# Fitting a nanobody to an HNH nuclease domain-containing protein

The site on this HNH nuclease domain-containing protein from Mycoplasmatota posed a mixed chemical problem. Aromatic and aliphatic side chains lay among charged residues and exposed backbone, so a binder had to cover greasy surface without stranding polar groups. All structures and outcomes here came from computation, and none was measured in a laboratory.

Target sequence: MALINQKKAMEIWEFWLGNKTEDKDFAGRRIVKSAYNVRNSVCGWNIDHLIPITKGGKTTYGNCYPINIKTNEIKADQTTWTDNNTRWQVQKIEPTEYENSDGSTSLVKTYNYIPIDQD

Starting nanobody (VHH): QVQLVESGGGLVQPGGSLRLSCAASGFTISDYPMGWFRQDPGKEREFVAALFAHPRLMAYADSVKGRFTISRDNAKNTLYLQMNNPKPEDTAVYYCARSPGRFFIQYVPALKYWGQGTQVTVSS

In silico complex, binder last:
Amino acid sequence: MALINQKKAMEIWEFWLGNKTEDKDFAGRRIVKSAYNVRNSVCGWNIDHLIPITKGGKTTYGNCYPINIKTNEIKADQTTWTDNNTRWQVQKIEPTEYENSDGSTSLVKTYNYIPIDQD
Amino acid sequence: QVQLVESGGGLVQPGGSLRLSCAASGFTISDYPMGWFRQDPGKEREFVAALFAHPRLMAYADSVKGRFTISRDNAKNTLYLQMNNPKPEDTAVYYCARSPGRFFIQYVPALKYWGQGTQVTVSS
């Protein structure tokens, strides 16, 4: 996985989470903004490429989400995987619009973590 | 307890406008992506619009883009769908939904938090 520097990581955090100082990732694991890449913390986080770079994924806001380091280790480079009895899948969603500060909109190609049923 | 209550449905003329409301309780709406879906009789629910926790990030189905606007009022804990220039094919029961987590999910079977729906009828 390509490294994302702290400045870019904070931009990605703020894009998705705004001014929050903590939250939970898609799998329910805690993330704390100040713990970027703190691997020995239960709330350490880094940036996941939903479509991995090794599978052609790009470093864009719609493909880059802050997640807990343990969540990222479980997902690795998979686009379908299991985490704590939930089956997850990466799916492209409807084109997402970002409203710029001048009132214009930009199209953002967005991917999402989708929980799918397991029997 | 998470509760979602839709209101504002009714009969509207083509070319008019209607605003749907979804009053939320049991959570803060700015913390979760939320969206609107609609359902024709005998069909599956289909995605209409989503507003992410990020206040400037939203998504629209192609069929409503440019006509419908999703928004929220954090002080009232309420999500809105402004329906401008409705067409007869927009006739449906409209449902508000909350994502289970940080990302909005368009896959209907994965969504667990729904309102009871509000009927919109666009006269021909």

Numbering is sequential along each chain and follows no antibody scheme. Substituted residues always belong to the binder, and the partners they touch belong to the target.

## 1. R102S

R102 in CDR3 rested against target L17 and formed a salt bridge with D23, but lay near the positive K20. The predicted outcome of R102S for engagement of the target was an improvement. Serine hydrogen-bonded to D23, and the backbone of binder D31 gained a bond to target K20. The smaller, neutral side chain probably relieved repulsion and crowding. This design became the current lead.

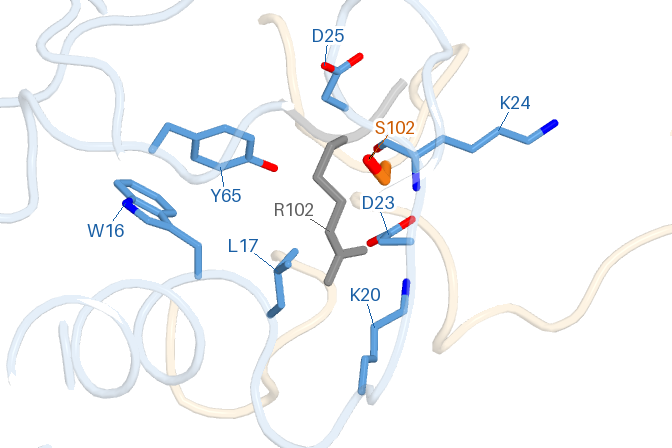
R102S, with the old side chain gray, the new one orange, and target residues including L17, K20 and D23 blue. Here and below, any dashes link polar atoms that lie close in one sampled model; the description keeps to bonds found in a majority of the models.

## 2. H54N

H54 in CDR2 lay against target G18. With H54N, the design was predicted to rank above the current lead as a binder. Asparagine hydrogen-bonded to the backbone of target E14 and F15, suggesting that its amide suited this helix end better than the ring had. The substitution was kept.

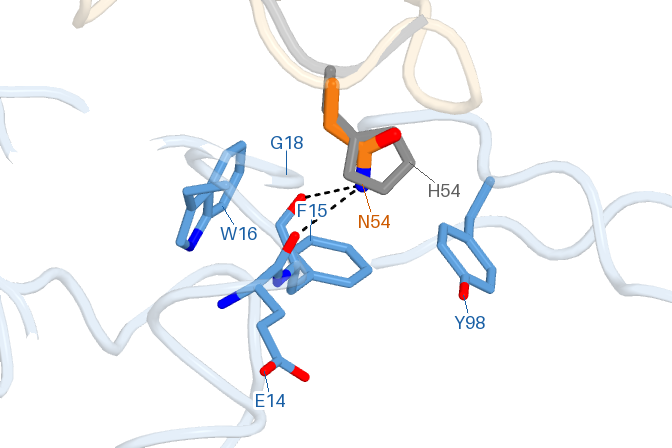
H54N beside target E14, F15 and G18.

## 3. Y107R

Y107 in CDR3 touched target I114 and P115. Relative to the current lead, Y107R strengthened the modelled association. Arginine retained I114, reached I93 and formed a salt bridge with E94, while binder D62 no longer sat close to that acid. A long chain ending in a positive charge apparently suited this greasy and acidic patch, and it was carried forward.

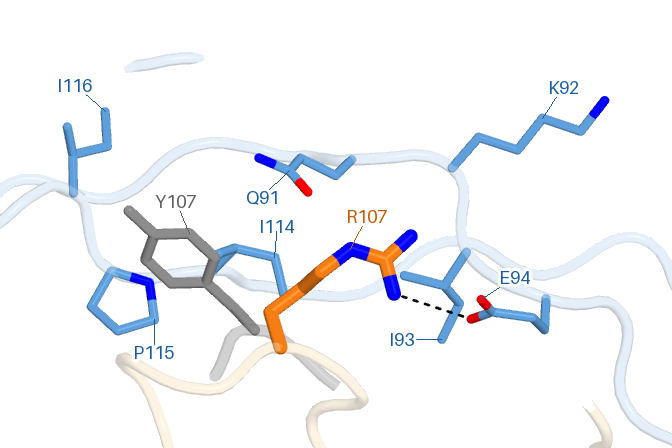
Y107R with target I93, E94, I114 and P115.

## 4. F103Y

F103Y added a hydroxyl to a CDR3 ring that contacted target L17, Y65 and P66. What followed for predicted binding was essentially no net effect. Tyrosine met D25, F26, Y65 and P66 and hydrogen-bonded to the P66 backbone. That bond may only have repaid the cost of taking the hydroxyl out of water. F103 stayed.

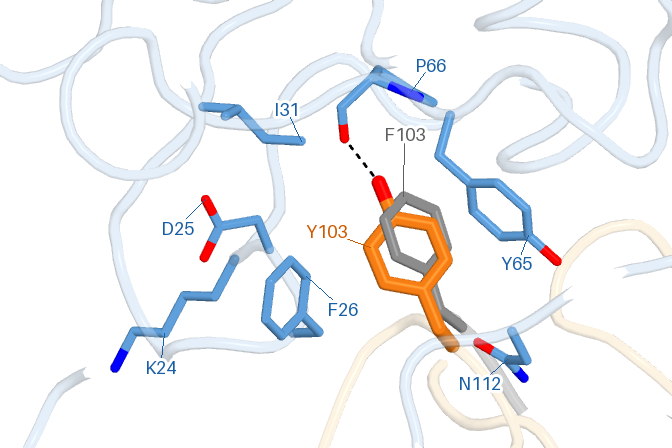
F103Y among target D25, F26, Y65 and P66.

## 5. F52L, N54R, L57F and F104R

In CDR2, F52 touched target W16 and T96, N54 bonded to the F15 backbone, and L57 nestled among F15, W16, T96 and Y98. In CDR3, the F104 backbone bonded to target N112. Together, the substitutions were expected to weaken the complex greatly. No reliable bound arrangement emerged, so contacts could not explain the loss or single out a cause. The design was dropped.

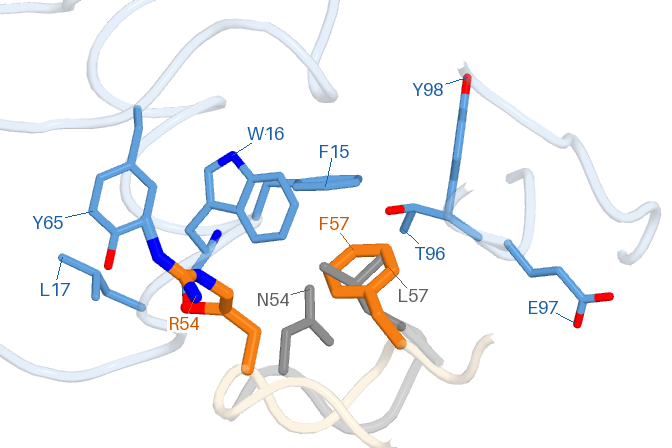
L57F and N54R with target F15, W16, T96 and Y98.

## 6. M58R, S102G and V108A

M58 in CDR2 paired backbone to backbone with target E97. In CDR3, S102 hydrogen-bonded to target K20 and D23, while V108 had no lasting partner. The computed outcome for engagement of the target was an improvement.

R58 preserved the pairing and added a salt bridge to target E99, G102 bonded to D23 through its backbone, and A108 still lacked a steady partner. Binder I105 also reached target W88. The new charge pair and a more pliable loop may both have helped, though neither was isolated. All three substitutions were kept.

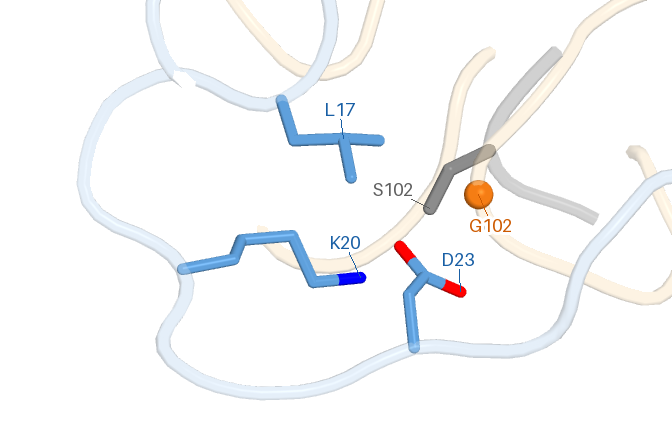
S102G near target L17, K20 and D23.

## 7. D31Y, G102V, F103W and I105A

The backbones of D31 in CDR1 and G102 bonded to target K20 and D23, respectively. F103 touched target D25 and Y65, and its CDR3 neighbour I105 touched W88 and I114. With these substitutions, the design ranked far below the current lead in predicted binding.

Y31 leaned on K20, and W103 met F26, Y65, N112 and Y113. However, V102 traded its backbone bond for packing, and A105 only grazed N112 and I114. Those losses plausibly outweighed the added aromatic contact. Nothing was retained.

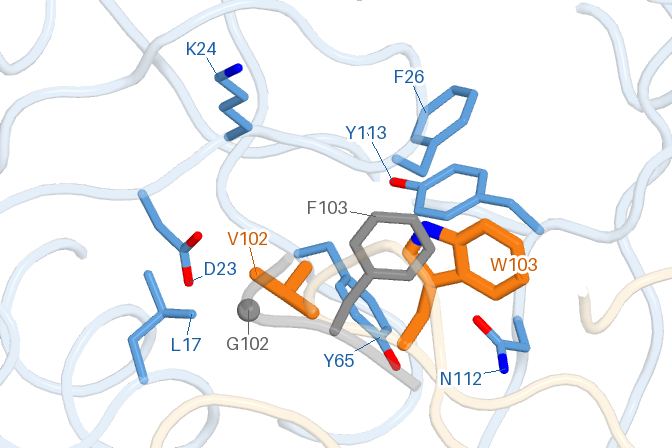
F103W and G102V with target L17, D23, F26, Y65 and Y113.

## 8. N54V, L57V and F103L

N54 hydrogen-bonded to the target backbone from E14 to W16, L57 contacted F15, W16, T96 and Y98, and F103 touched D25 and Y65. Relative to the current lead, the substitutions sharply weakened the predicted association. V54 merely brushed the helix end, V57 kept only F15, and L103 met W16, Y65 and Y113. Losing the amide and shortening the leucine were likely, though unseparated, causes. The design was set aside.

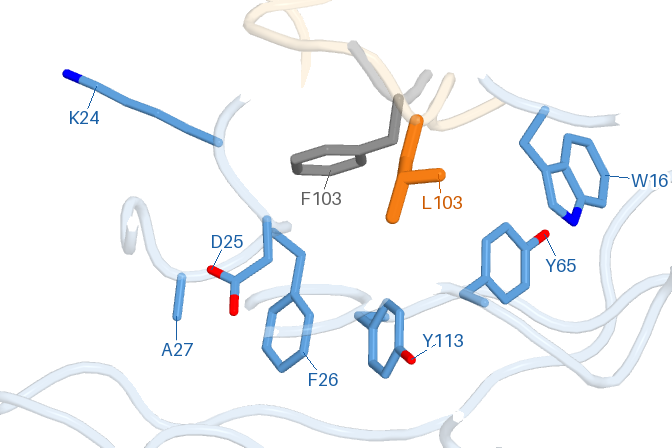
F103L with target W16, D25, Y65 and Y113.

## 9. G102P

G102P altered the CDR3 residue whose backbone bonded to target D23. What followed for modelled binding was impairment. Proline rested on D23 and K24 without that bond, and binder I105 lost target W88 and I114. Proline lacks an amide hydrogen and restricts the backbone, which probably disturbed the loop beyond this position. Glycine stayed.

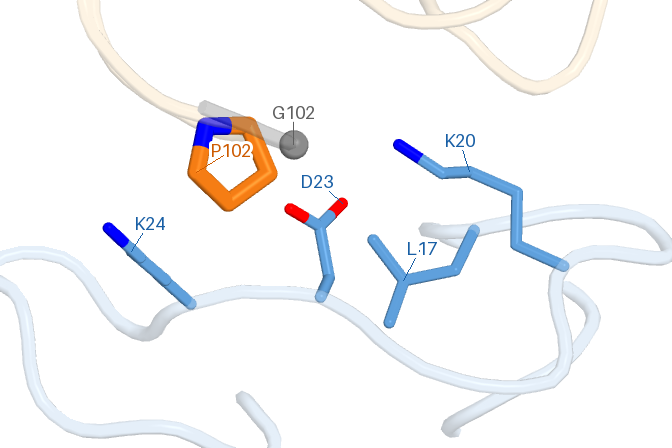
G102P beside target D23 and K24.

## 10. F103Y

F103Y was tried again, now next to binder G102, with the old ring touching target D25 and Y65. The substitution was expected to leave the complex about as stable as before. Tyrosine contacted F26 and Y65 but made no hydrogen bond to the target, so its hydroxyl seemed to add little. The current lead was unchanged.

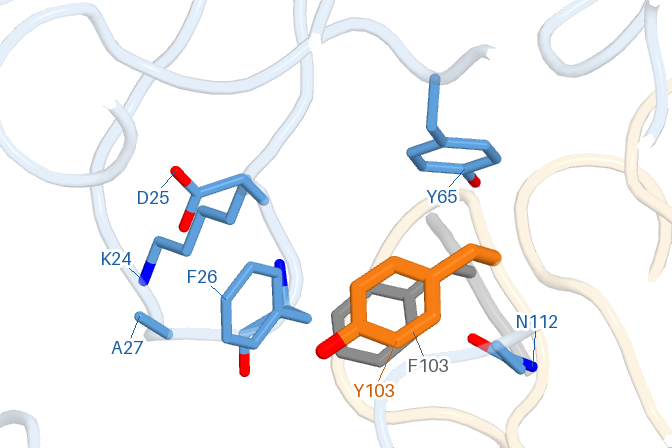
F103Y near target D25, F26 and Y65.

## 11. N54L, R56Y and F103V

N54 bonded to the backbone of the target helix, R56 in CDR2 lay on Y98 and bonded to the E99 backbone, and F103 touched D25 and Y65. The predicted outcome for engagement was a large loss.

L54 kept only contact with target G18. Y56 preserved the backbone pairing with E99 but not the side-chain bond, and V103 touched W16 and Y65. Lost hydrogen bonds and the missing ring at 103 could each have contributed. None of the substitutions was kept.

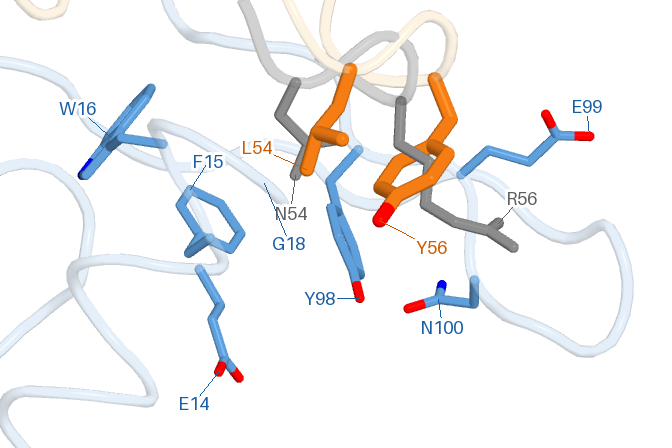
N54L and R56Y with target F15, G18, Y98 and E99.

## 12. R107Y

R107 now hydrogen-bonded to target Q91 and lay against I114. With the reversion R107Y, the design was computed to rank below the current lead as a binder. Tyrosine held I114 but lost Q91. This agreed with design 3, although arginine's polar partner had changed, suggesting that its reach mattered more than one particular salt bridge. R107 remained.

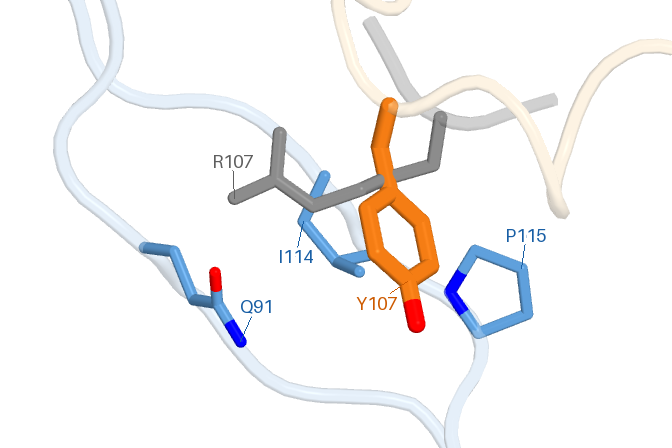
R107Y beside target Q91, I114 and P115.

## 13. A53V, P55G, G101S and F103Y

In CDR2, A53 touched target L17 and P55 had no persistent contact. In CDR3, G101 skimmed target D23 and F103 touched D25 and Y65. Relative to the current lead, the substitutions strengthened the predicted association.

V53 reached target K20 as well as L17, S101 bonded to the K24 backbone, and G55 gained no partner. Y103 settled among F26, Y65, N112 and Y113, with its hydroxyl bonding to N112 and the Y113 backbone. Since F103Y alone had twice been neutral, the gain presumably came from its companions or from the combination. All four were carried forward.

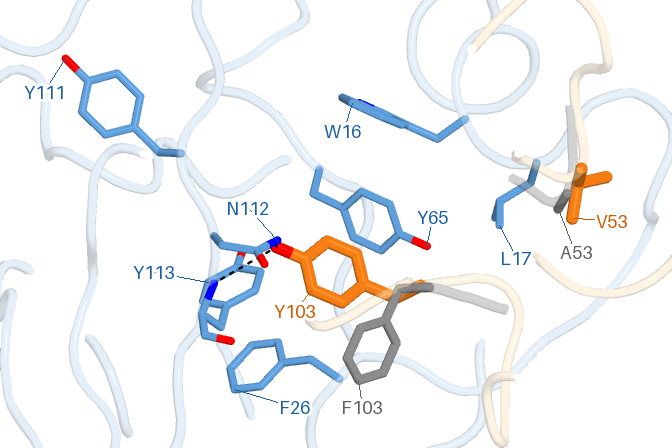
F103Y and A53V with target L17, F26, Y65, N112 and Y113.

## 14. N54S, S101T, Q106R and A110D

N54 and S101 bonded to the backbones of target F15 and K24, respectively. Further along CDR3, Q106 touched target I93 and bonded through its backbone to N112, while A110 grazed P115. What followed from the substitutions was little net change in computed binding.

R106 gained a salt bridge to target E94 and D110 rested on P115, but S54 and T101 lost the hydrogen bonds of their predecessors. Gains and losses may have cancelled, and the current lead stood.

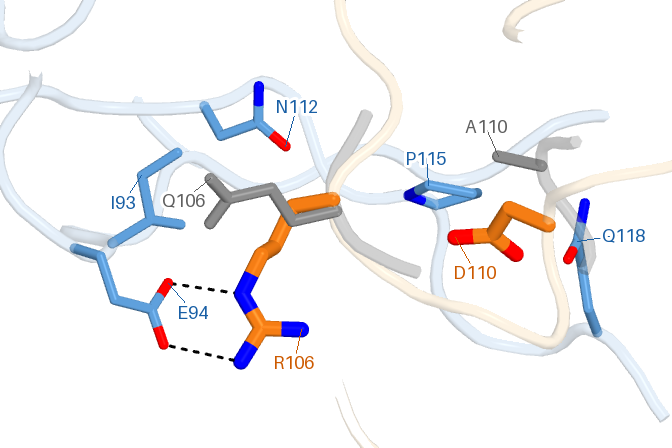
Q106R and A110D with target I93, E94, N112 and P115.

## 15. L57E

L57 in CDR2 sat among target F15, W16, T96 and Y98. L57E was expected to weaken the complex severely. Glutamate hydrogen-bonded to T96 and still touched Y98, but gave up F15 and W16. The new bond probably could not pay for placing a charge in an aromatic pocket. Leucine was retained.

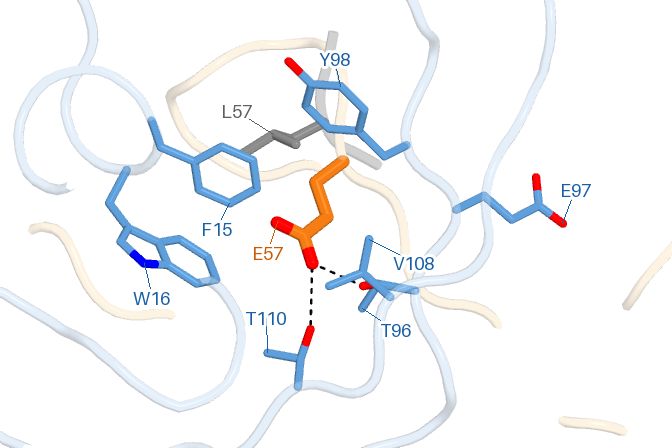
L57E among target F15, W16, T96 and Y98.

## 16. I105S

I105 in CDR3 leaned on target W88. The predicted outcome of I105S for engagement was a loss. Serine made only glancing contact with I114, and binder S101 and G102 lost their bonds to target K24 and D23. The larger hydrophobic side chain seemed to help seat the whole loop, and it stayed.

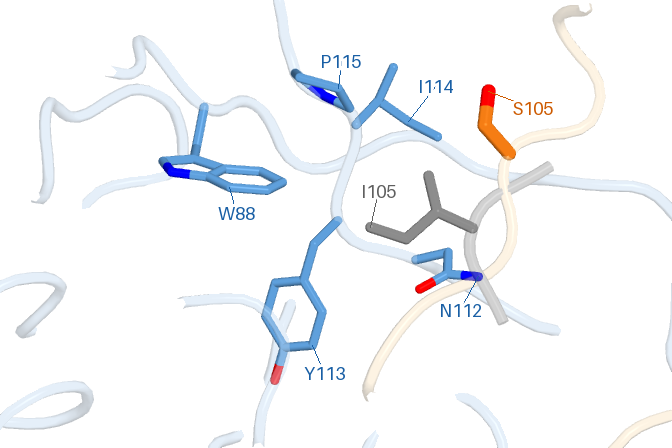
I105S near target W88 and I114.

## The best design and what the target favored

Design 13 was the best overall, with a confidently modelled interface and predicted binding far better than at the start. It carried A53V, H54N, P55G, M58R, G101S, R102G, F103Y, Y107R and V108A.

Final sequence: QVQLVESGGGLVQPGGSLRLSCAASGFTISDYPMGWFRQDPGKEREFVAALFVNGRLRAYADSVKGRFTISRDNAKNTLYLQMNNPKPEDTAVYYCARSPSGYFIQRAPALKYWGQGTQVTVSS

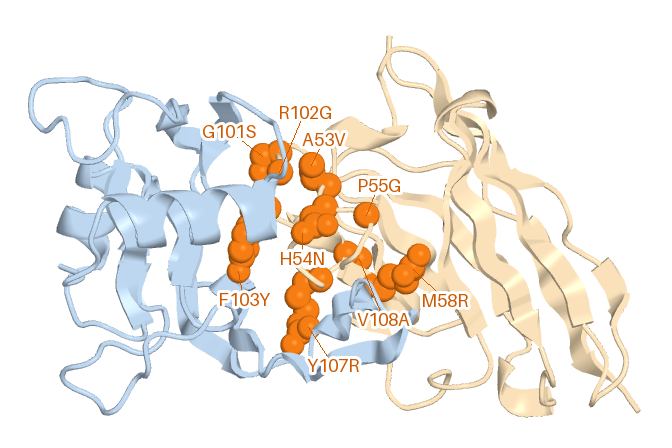
The whole final complex, with the target pale blue, the binder pale orange, and side chains that differ from the start as orange spheres.

In binder CDR2, the predictions favored leucine at 57 for the pocket lined by target F15, W16 and Y98, with binder F52 and V53 covering neighbouring surface. They favored asparagine at 54 for the backbone at the helix end. Binder R56 and R58 paired with the target strand at E99 and E97, and R58 also offered a complementary charge, although its benefit was never isolated.

In CDR3, they favored a small, flexible residue at 102 near target D23, a sizeable hydrophobic side chain at 105 against W88, and arginine at 107 near Q91 and I114. Phenylalanine and tyrosine both served at 103 against target Y65, and serine at 101 supplied a bond to the K24 backbone.

The predictions argued most directly against glutamate at 57, arginine or proline at 102, serine at 105 and a return to tyrosine at 107. Aliphatic residues at 54, and tryptophan, leucine or valine at 103, appeared only in combinations predicted to bind far worse, so the case against each was less certain.